The surface covered by the binder was a largely hydrophobic patch of helices and loops, with charged side chains around its rim. It belonged to a putative TetR family transcriptional regulator from Mycobacteriales.

Target sequence: MEKSTREALLDAGLDLLGRVGFRAWSMRGVEDEAGVPHGSARHYFANQRGLIVEVVRHLLDGDLPRPGETPKQQVSRWLGPESGRTRARYELIIASFHDPDLAVELVRGRDRFVDILVERGMTSSDATELVAALDGVVLDALLREQAPESVDPERIFKKFGAKFP

Starting minibinder, 86 residues: SKEELEKELAKALVKLAKAYNLELSEEQAYEIVKDQNFSIKNLKKLIKEVKKEYKKVKKKKHITKEEAQKGNLFIWFLVFFGPKTD

This is the structural model for those sequences.
Amino acid sequence: MEKSTREALLDAGLDLLGRVGFRAWSMRGVEDEAGVPHGSARHYFANQRGLIVEVVRHLLDGDLPRPGETPKQQVSRWLGPESGRTRARYELIIASFHDPDLAVELVRGRDRFVDILVERGMTSSDATELVAALDGVVLDALLREQAPESVDPERIFKKFGAKFP
Amino acid sequence: SKEELEKELAKALVKLAKAYNLELSEEQAYEIVKDQNFSIKNLKKLIKEVKKEYKKVKKKKHITKEEAQKGNLFIWFLVFFGPKTD
């Protein structure tokens, strides 16, 4: 089963970002990574800015749990088979310090998690701290090159579960 | 009984998932709920939360991609995050 060209470009955009970093990332580089002719991406994305915004949204959709996936399994996936995409997320976070369009999308992605927790009765501060703590566990594990299966978010969940009303 | 409440929660989760255009079988839901080993108190609370969310969602005519994603996260957090024992 083959992906659409648009989906292939989004996947290539993520893979390229994780491999070469944001500074070396370009629309032409994405076309090369996807194996499509130069100029092809313009059929789907108005410009490089349009492509990177959609790449960010594509990344954040992949952050969502898969059916039946436990938190430990999700973290293991982020640190193992999808580690390139996880690295891409951190590259985008750094880039967002000088790019409001990226910052808006990254905050929106985090707010999806925060908003659910607030709806269930957590304070905004506690919900934001939980999401930040989970992110920090993933970042630290990536920096230390921990084996994916050795990282377990359960301790963080238990700590913040005590604050759940 | 605890087993009866576990089955009730699983059935409620399936109804909620369907309302959000998500795929979740009763067998999958029951196994996930049973593995959490919730207390009876927590099972009752979770059932109430799921039914409340279901009432909100069932009134909607159309579920967008973003709304289905919200539903997925709601179910995921509800099952895997929160007090598991008294």

All structures here were predicted, and every binding outcome was computed from their interfaces rather than measured.

The binder's fourth helix and the following loop laid L73, W76, F77 and F81 across the patch, while its K65 and Q69 made polar contacts with target D61. Each design was compared with the baseline, the best design up to that point.

The swap L78->Q, in the fourth helix, was expected to hurt badly. Leucine had rested against target R120, which glutamine only grazed. Binder E49 also lost its salt bridge to that arginine, and binder F74 came away from target I116 and R120, suggesting that the disturbance spread.

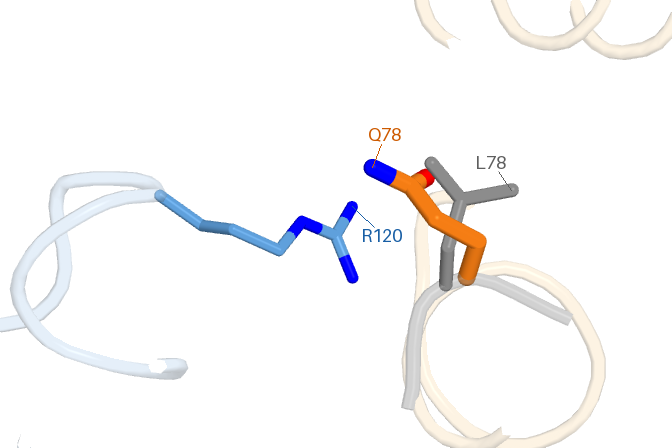
L78->Q beside target R120, with the old side chain gray, the new one orange and the target's residues blue. The close-ups each come from a single predicted structure, whose polar contacts are dashed; the text goes by what most predictions agree on, which may be fewer bonds.

In the same helix, K70->R was expected to help, and it became the baseline. Like lysine, arginine lay against target I116 and formed a salt bridge with target E119. Its broader charged group may have suited that pairing, but the contacts showed no gain, and binder F74 even lost target I116.

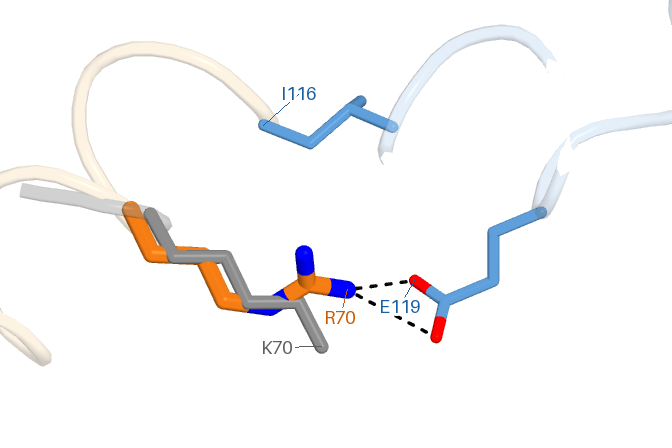
K70->R with target I116 and E119.

The design combining I32->L, N72->W, L78->W and F80->N was expected to hurt. Binder F80 had covered target E69, T70, P71 and F157, of which asparagine kept only P71. Binder W72 traded a hydrogen bond to the target P65 backbone for packing against P67, binder L32 shifted from target G68 to T70, and binder W78 stayed on target R120. Lost aromatic coverage was a plausible cause, though no swap was isolated.

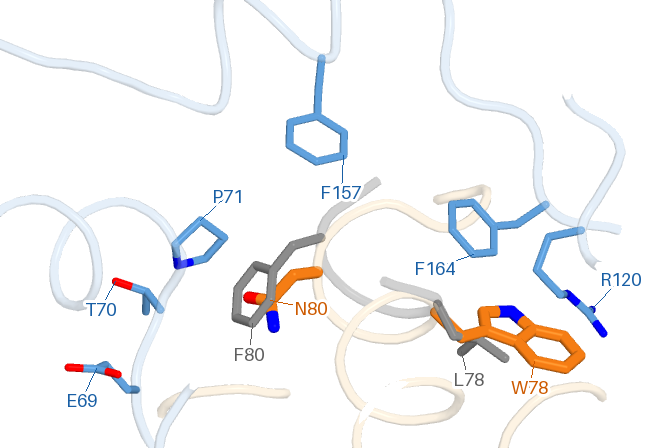
F80->N and L78->W with target E69, T70, P71, R120 and F157.

Together, I32->N, L73->Q, F77->N and P83->Q were expected to hurt severely. The binder could no longer be placed reliably. Its L73 and F77 had both lain against target F113 and I116, and its P83 against target F164, so the swaps probably removed too much nonpolar surface at once.

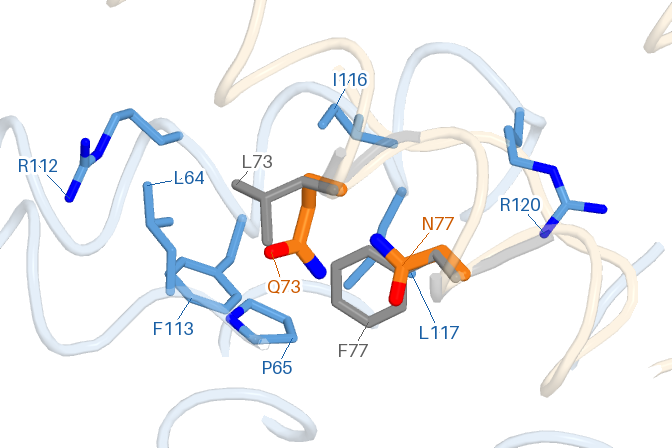
L73->Q and F77->N, overlaid on the baseline pose, with target L64, F113, I116 and L117.

With L46->M, E49->I, W76->Y and F81->I, predicted binding stayed about level, and the baseline was kept. Binder positions 46 and 49 lost touch with target R120. Binder Y76 preserved the tryptophan's packing, while I81 retained only target F157 from a broad hydrophobic cluster and added a backbone hydrogen bond to target A162. Gains elsewhere, including a bond from the binder G82 backbone to target R120, may have offset the losses.

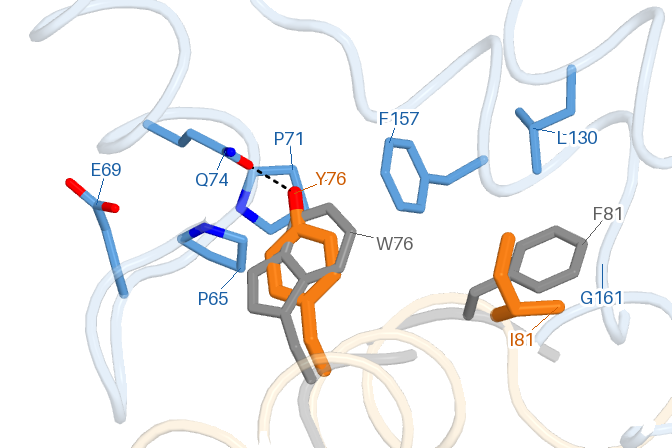
F81->I and W76->Y with target P65, P71, Q74, L130 and F157.

On its own, E49->I in the third helix was expected to hurt. Glutamate had formed a salt bridge with target R120, whereas uncharged isoleucine found no lasting contact. The preceding combination had apparently masked this cost.

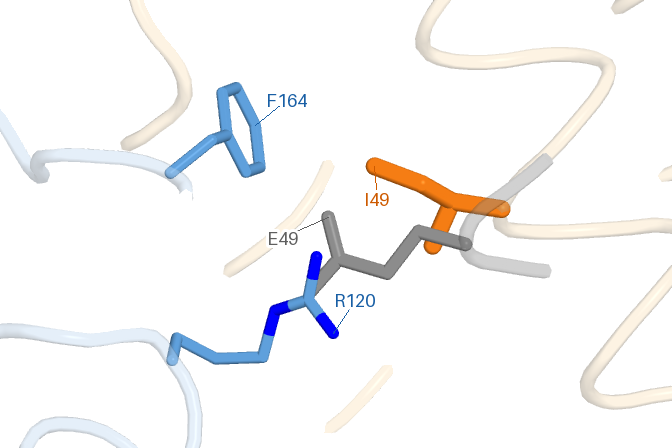
E49->I with target R120 and F164.

For Q69->Y, L73->W, L78->W and F80->D, the expected harm was large, and no dependable model of the complex emerged. Binder Q69 had hydrogen-bonded to target D61 and R112. Losing those bonds, crowding position 73 or putting a charge near target P71 and F157 could each have contributed.

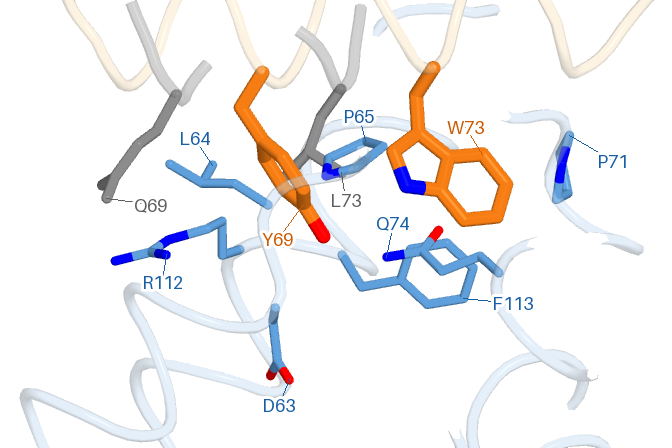
L73->W and Q69->Y with target L64, P65, R112 and F113.

The single swap F77->Q was expected to hurt. Phenylalanine had packed against target F113, I116 and L117. Glutamine still touched the latter two and hydrogen-bonded to the backbone of target F113 and L117, but in this setting the new bonds apparently did not repay the loss of the ring.

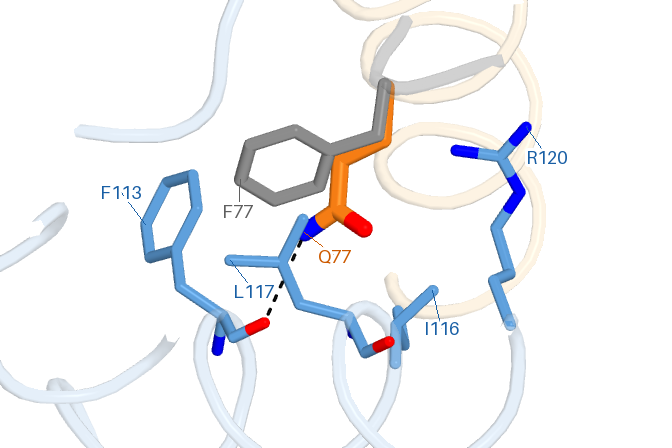
F77->Q with target F113, I116, L117 and R120.

One helical turn earlier, L73->D was expected to hurt greatly. Leucine had nestled among target L64, P65, R112, F113 and I116, and with aspartate the binder's placement became uncertain. Burying a carboxylate in such mostly nonpolar surroundings was probably too costly, since it would have to shed its water.

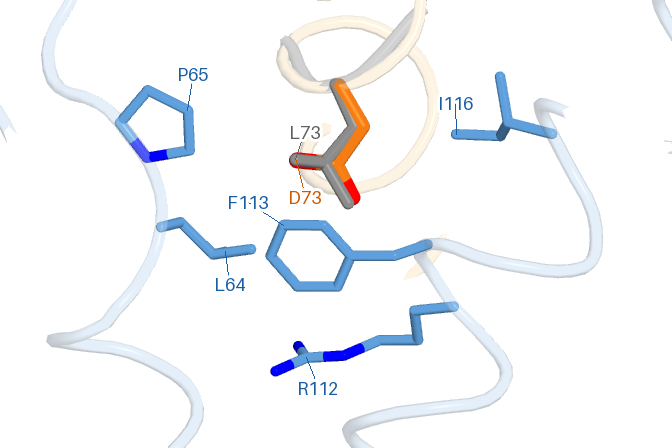
L73->D, overlaid on the baseline pose, with target L64, P65, R112, F113 and I116.

A design carrying E4->K, R70->K, V79->I and G82->F was expected to hurt considerably. Binder K70 kept target I116 but lacked the salt bridge to E119, and the other new residues made no stable contact. Target R120 also lost its hydrogen bond to the binder F77 backbone and its packing with binder L78. Lysine had made the bridge in the starting design, so the reversal alone seemed an incomplete explanation.

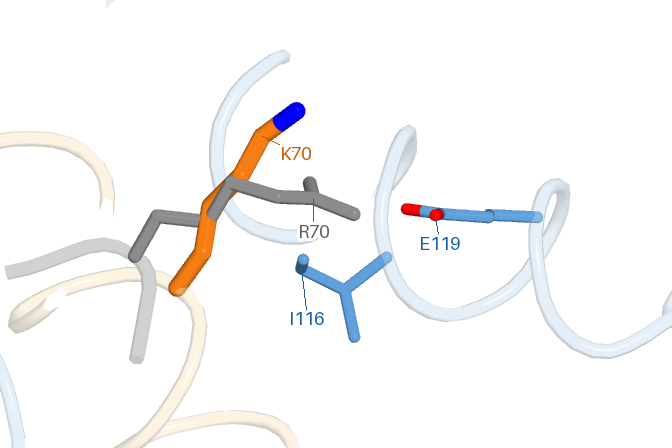
R70->K with target I116 and E119.

Making Q69->L, L73->W, W76->V and F77->T at once was expected to hurt sharply and left no trustworthy bound arrangement. These swaps rebuilt the fourth helix's contact face, removing a hydrogen-bonding amide, enlarging the leucine and replacing two aromatics with β-branched residues, which generally suit helices poorly. Their separate effects could not be untangled.

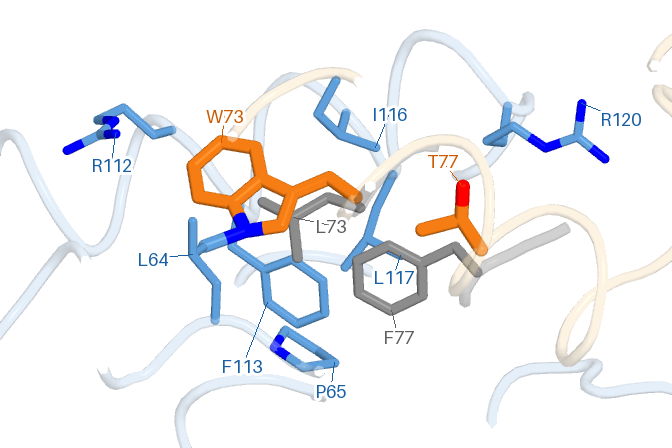
L73->W and F77->T with target L64, P65, F113, I116 and L117.

In the loop after that helix, G82->V was expected to hurt. Glycine had brushed target F164, valine instead brushed target G161, and binder L78 slipped off target R120. Valine may have altered the loop's shape while adding little packing.

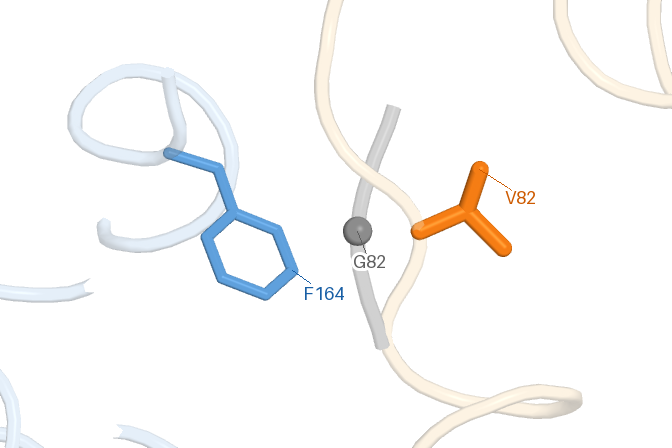
G82->V beside target F164.

The swap L78->G was expected to hurt as well. Without a side chain, the position scarcely reached target R120, and binder L73 lost target I116. Glycine and glutamine both gave up leucine's packing, which suggested a preference for a nonpolar group against the arginine, though glutamine had fared worse.

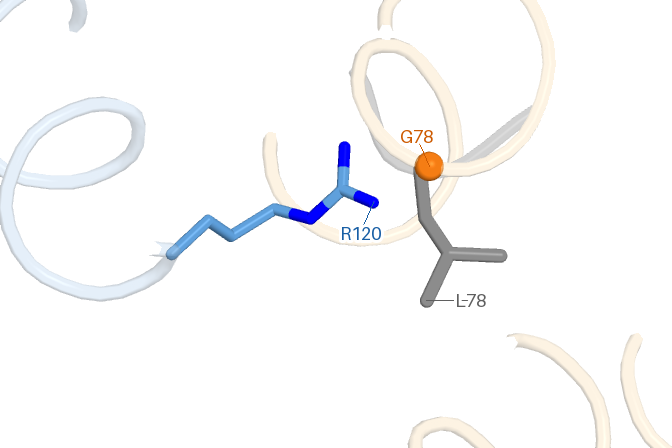
L78->G beside target R120.

Taken alone, W76->Y was expected neither to help nor to hurt, and it was not adopted. Both rings packed against target P65, P71 and F157. Tyrosine exchanged a hydrogen bond to the target E69 backbone for one to target Q74, seemingly an even trade.

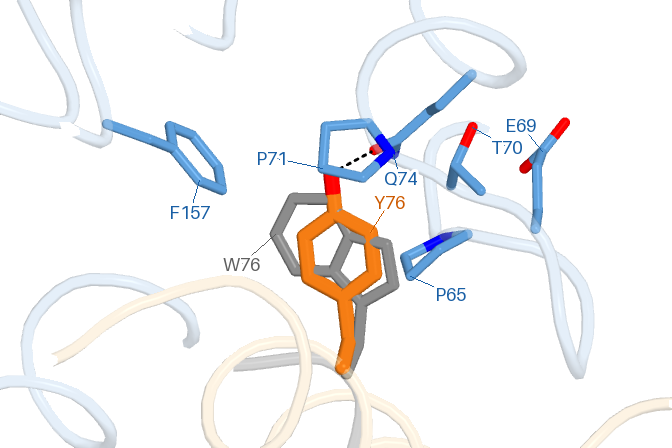
W76->Y with target P65, E69, P71, Q74 and F157.

In the third helix, L46->F was expected to hurt. Both side chains only skimmed target R120, so the contacts did not explain the result.

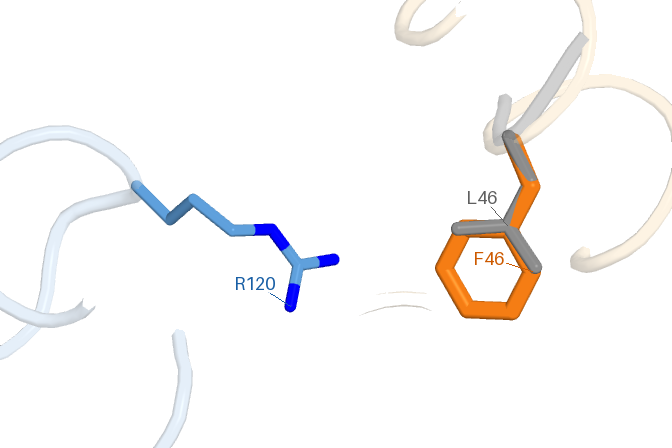
L46->F beside target R120.

The combination of W76->Y, F77->Q, F81->I and G82->P was expected to help, and all four swaps joined R70 in the baseline. Binder Y76 bonded to target Q74 and now reached F113. Binder Q77 made its bonds to the target backbone while also packing against F113, which it had not done alone. Binder I81 settled against target F113, L117, L130 and F157, and binder P82 lightly touched target R120, G161 and F164.

The gain came even though binder L78 lost target R120 and binder F80 lost target E69. Perhaps the smaller side chains fitted around target F113 together while proline restrained the loop, but no single swap could take the credit.

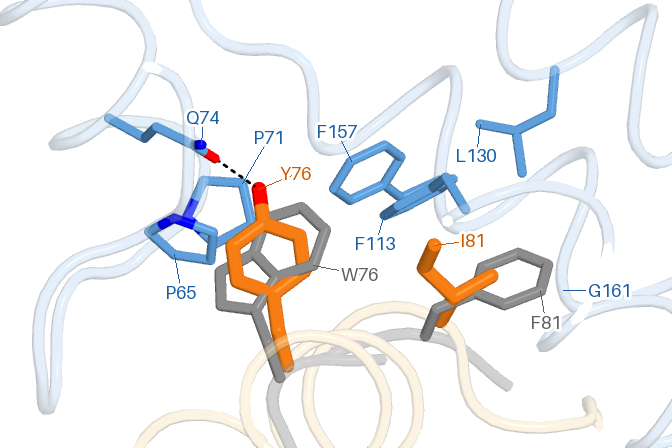
F81->I and W76->Y with target P65, P71, Q74, F113, L130 and F157.

Back in the fourth helix, N72->M was expected to help and was carried forward. Asparagine had hydrogen-bonded to the target P65 backbone, whereas methionine lay along target L64, P65, R66 and P67. Its flexible, nonpolar chain probably followed this loop better than the tryptophan tried earlier, which had packed only against target P67.

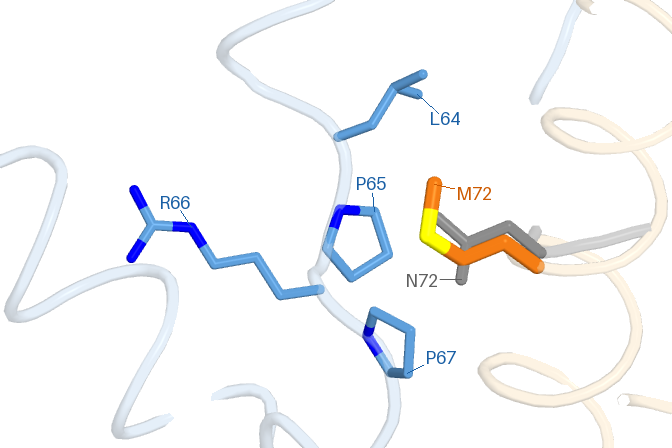
N72->M with target L64, P65, R66 and P67.

In the adjoining binder loop, I81->Q was expected to hurt badly. Isoleucine had sat among target F113, L117, L130 and F157, and glutamine left the binder without a reliable placement. A polar amide presumably found too few bonding partners in that pocket.

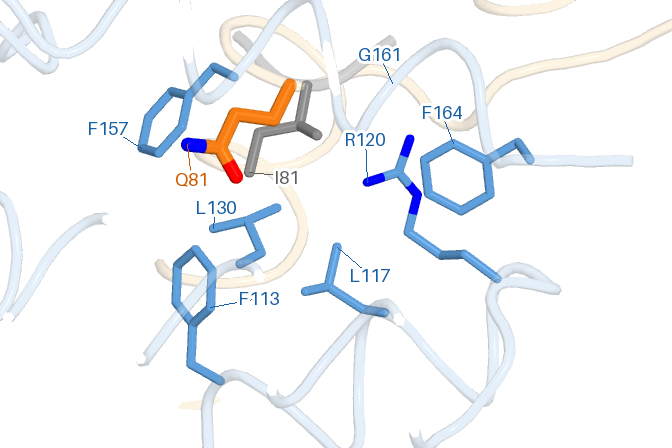
I81->Q, overlaid on the baseline pose, with target F113, L117, L130 and F157.

The best design overall carried K70->R, N72->M, W76->Y, F77->Q, F81->I and G82->P, and it was predicted to bind far better than the start.

Final sequence: SKEELEKELAKALVKLAKAYNLELSEEQAYEIVKDQNFSIKNLKKLIKEVKKEYKKVKKKKHITKEEAQRGMLFIYQLVFIPPKTD

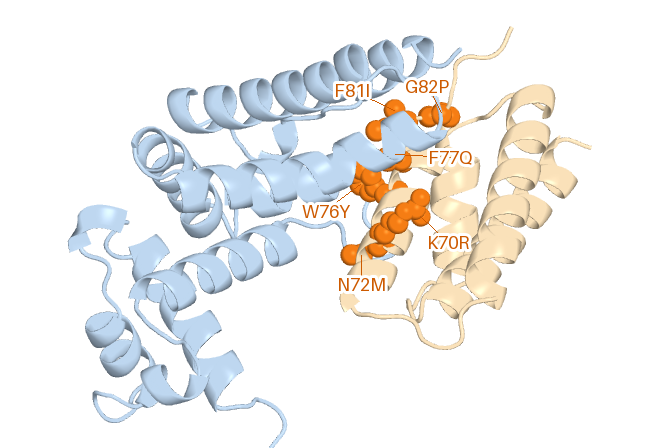
The whole final complex, with the target pale blue, the binder pale orange and side chains differing from the start as orange spheres.

The predictions favored an interface carried by the binder's fourth helix and following loop. At its center, they preferred leucine at binder position 73 and a hydrophobic residue at 81, both against target F113 in the final design. Aromatic rings at binder positions 76 and 80 covered target P71 and F157, and methionine at 72 followed the target loop. Glutamine at binder position 77 was favored only in company with Y76, I81 and P82.

At the rim, the predictions favored binder R70 opposite target E119, and binder E49 and L78 near target R120, while binder K65 and Q69 kept their bonds to target D61. They argued against aspartate at binder position 73, glutamine at 78 or 81, glycine at 78, valine at 82 and phenylalanine at 46. Tryptophan or glutamine at 73 and polar residues at 80 also looked unfavorable, although those were tried only alongside other swaps.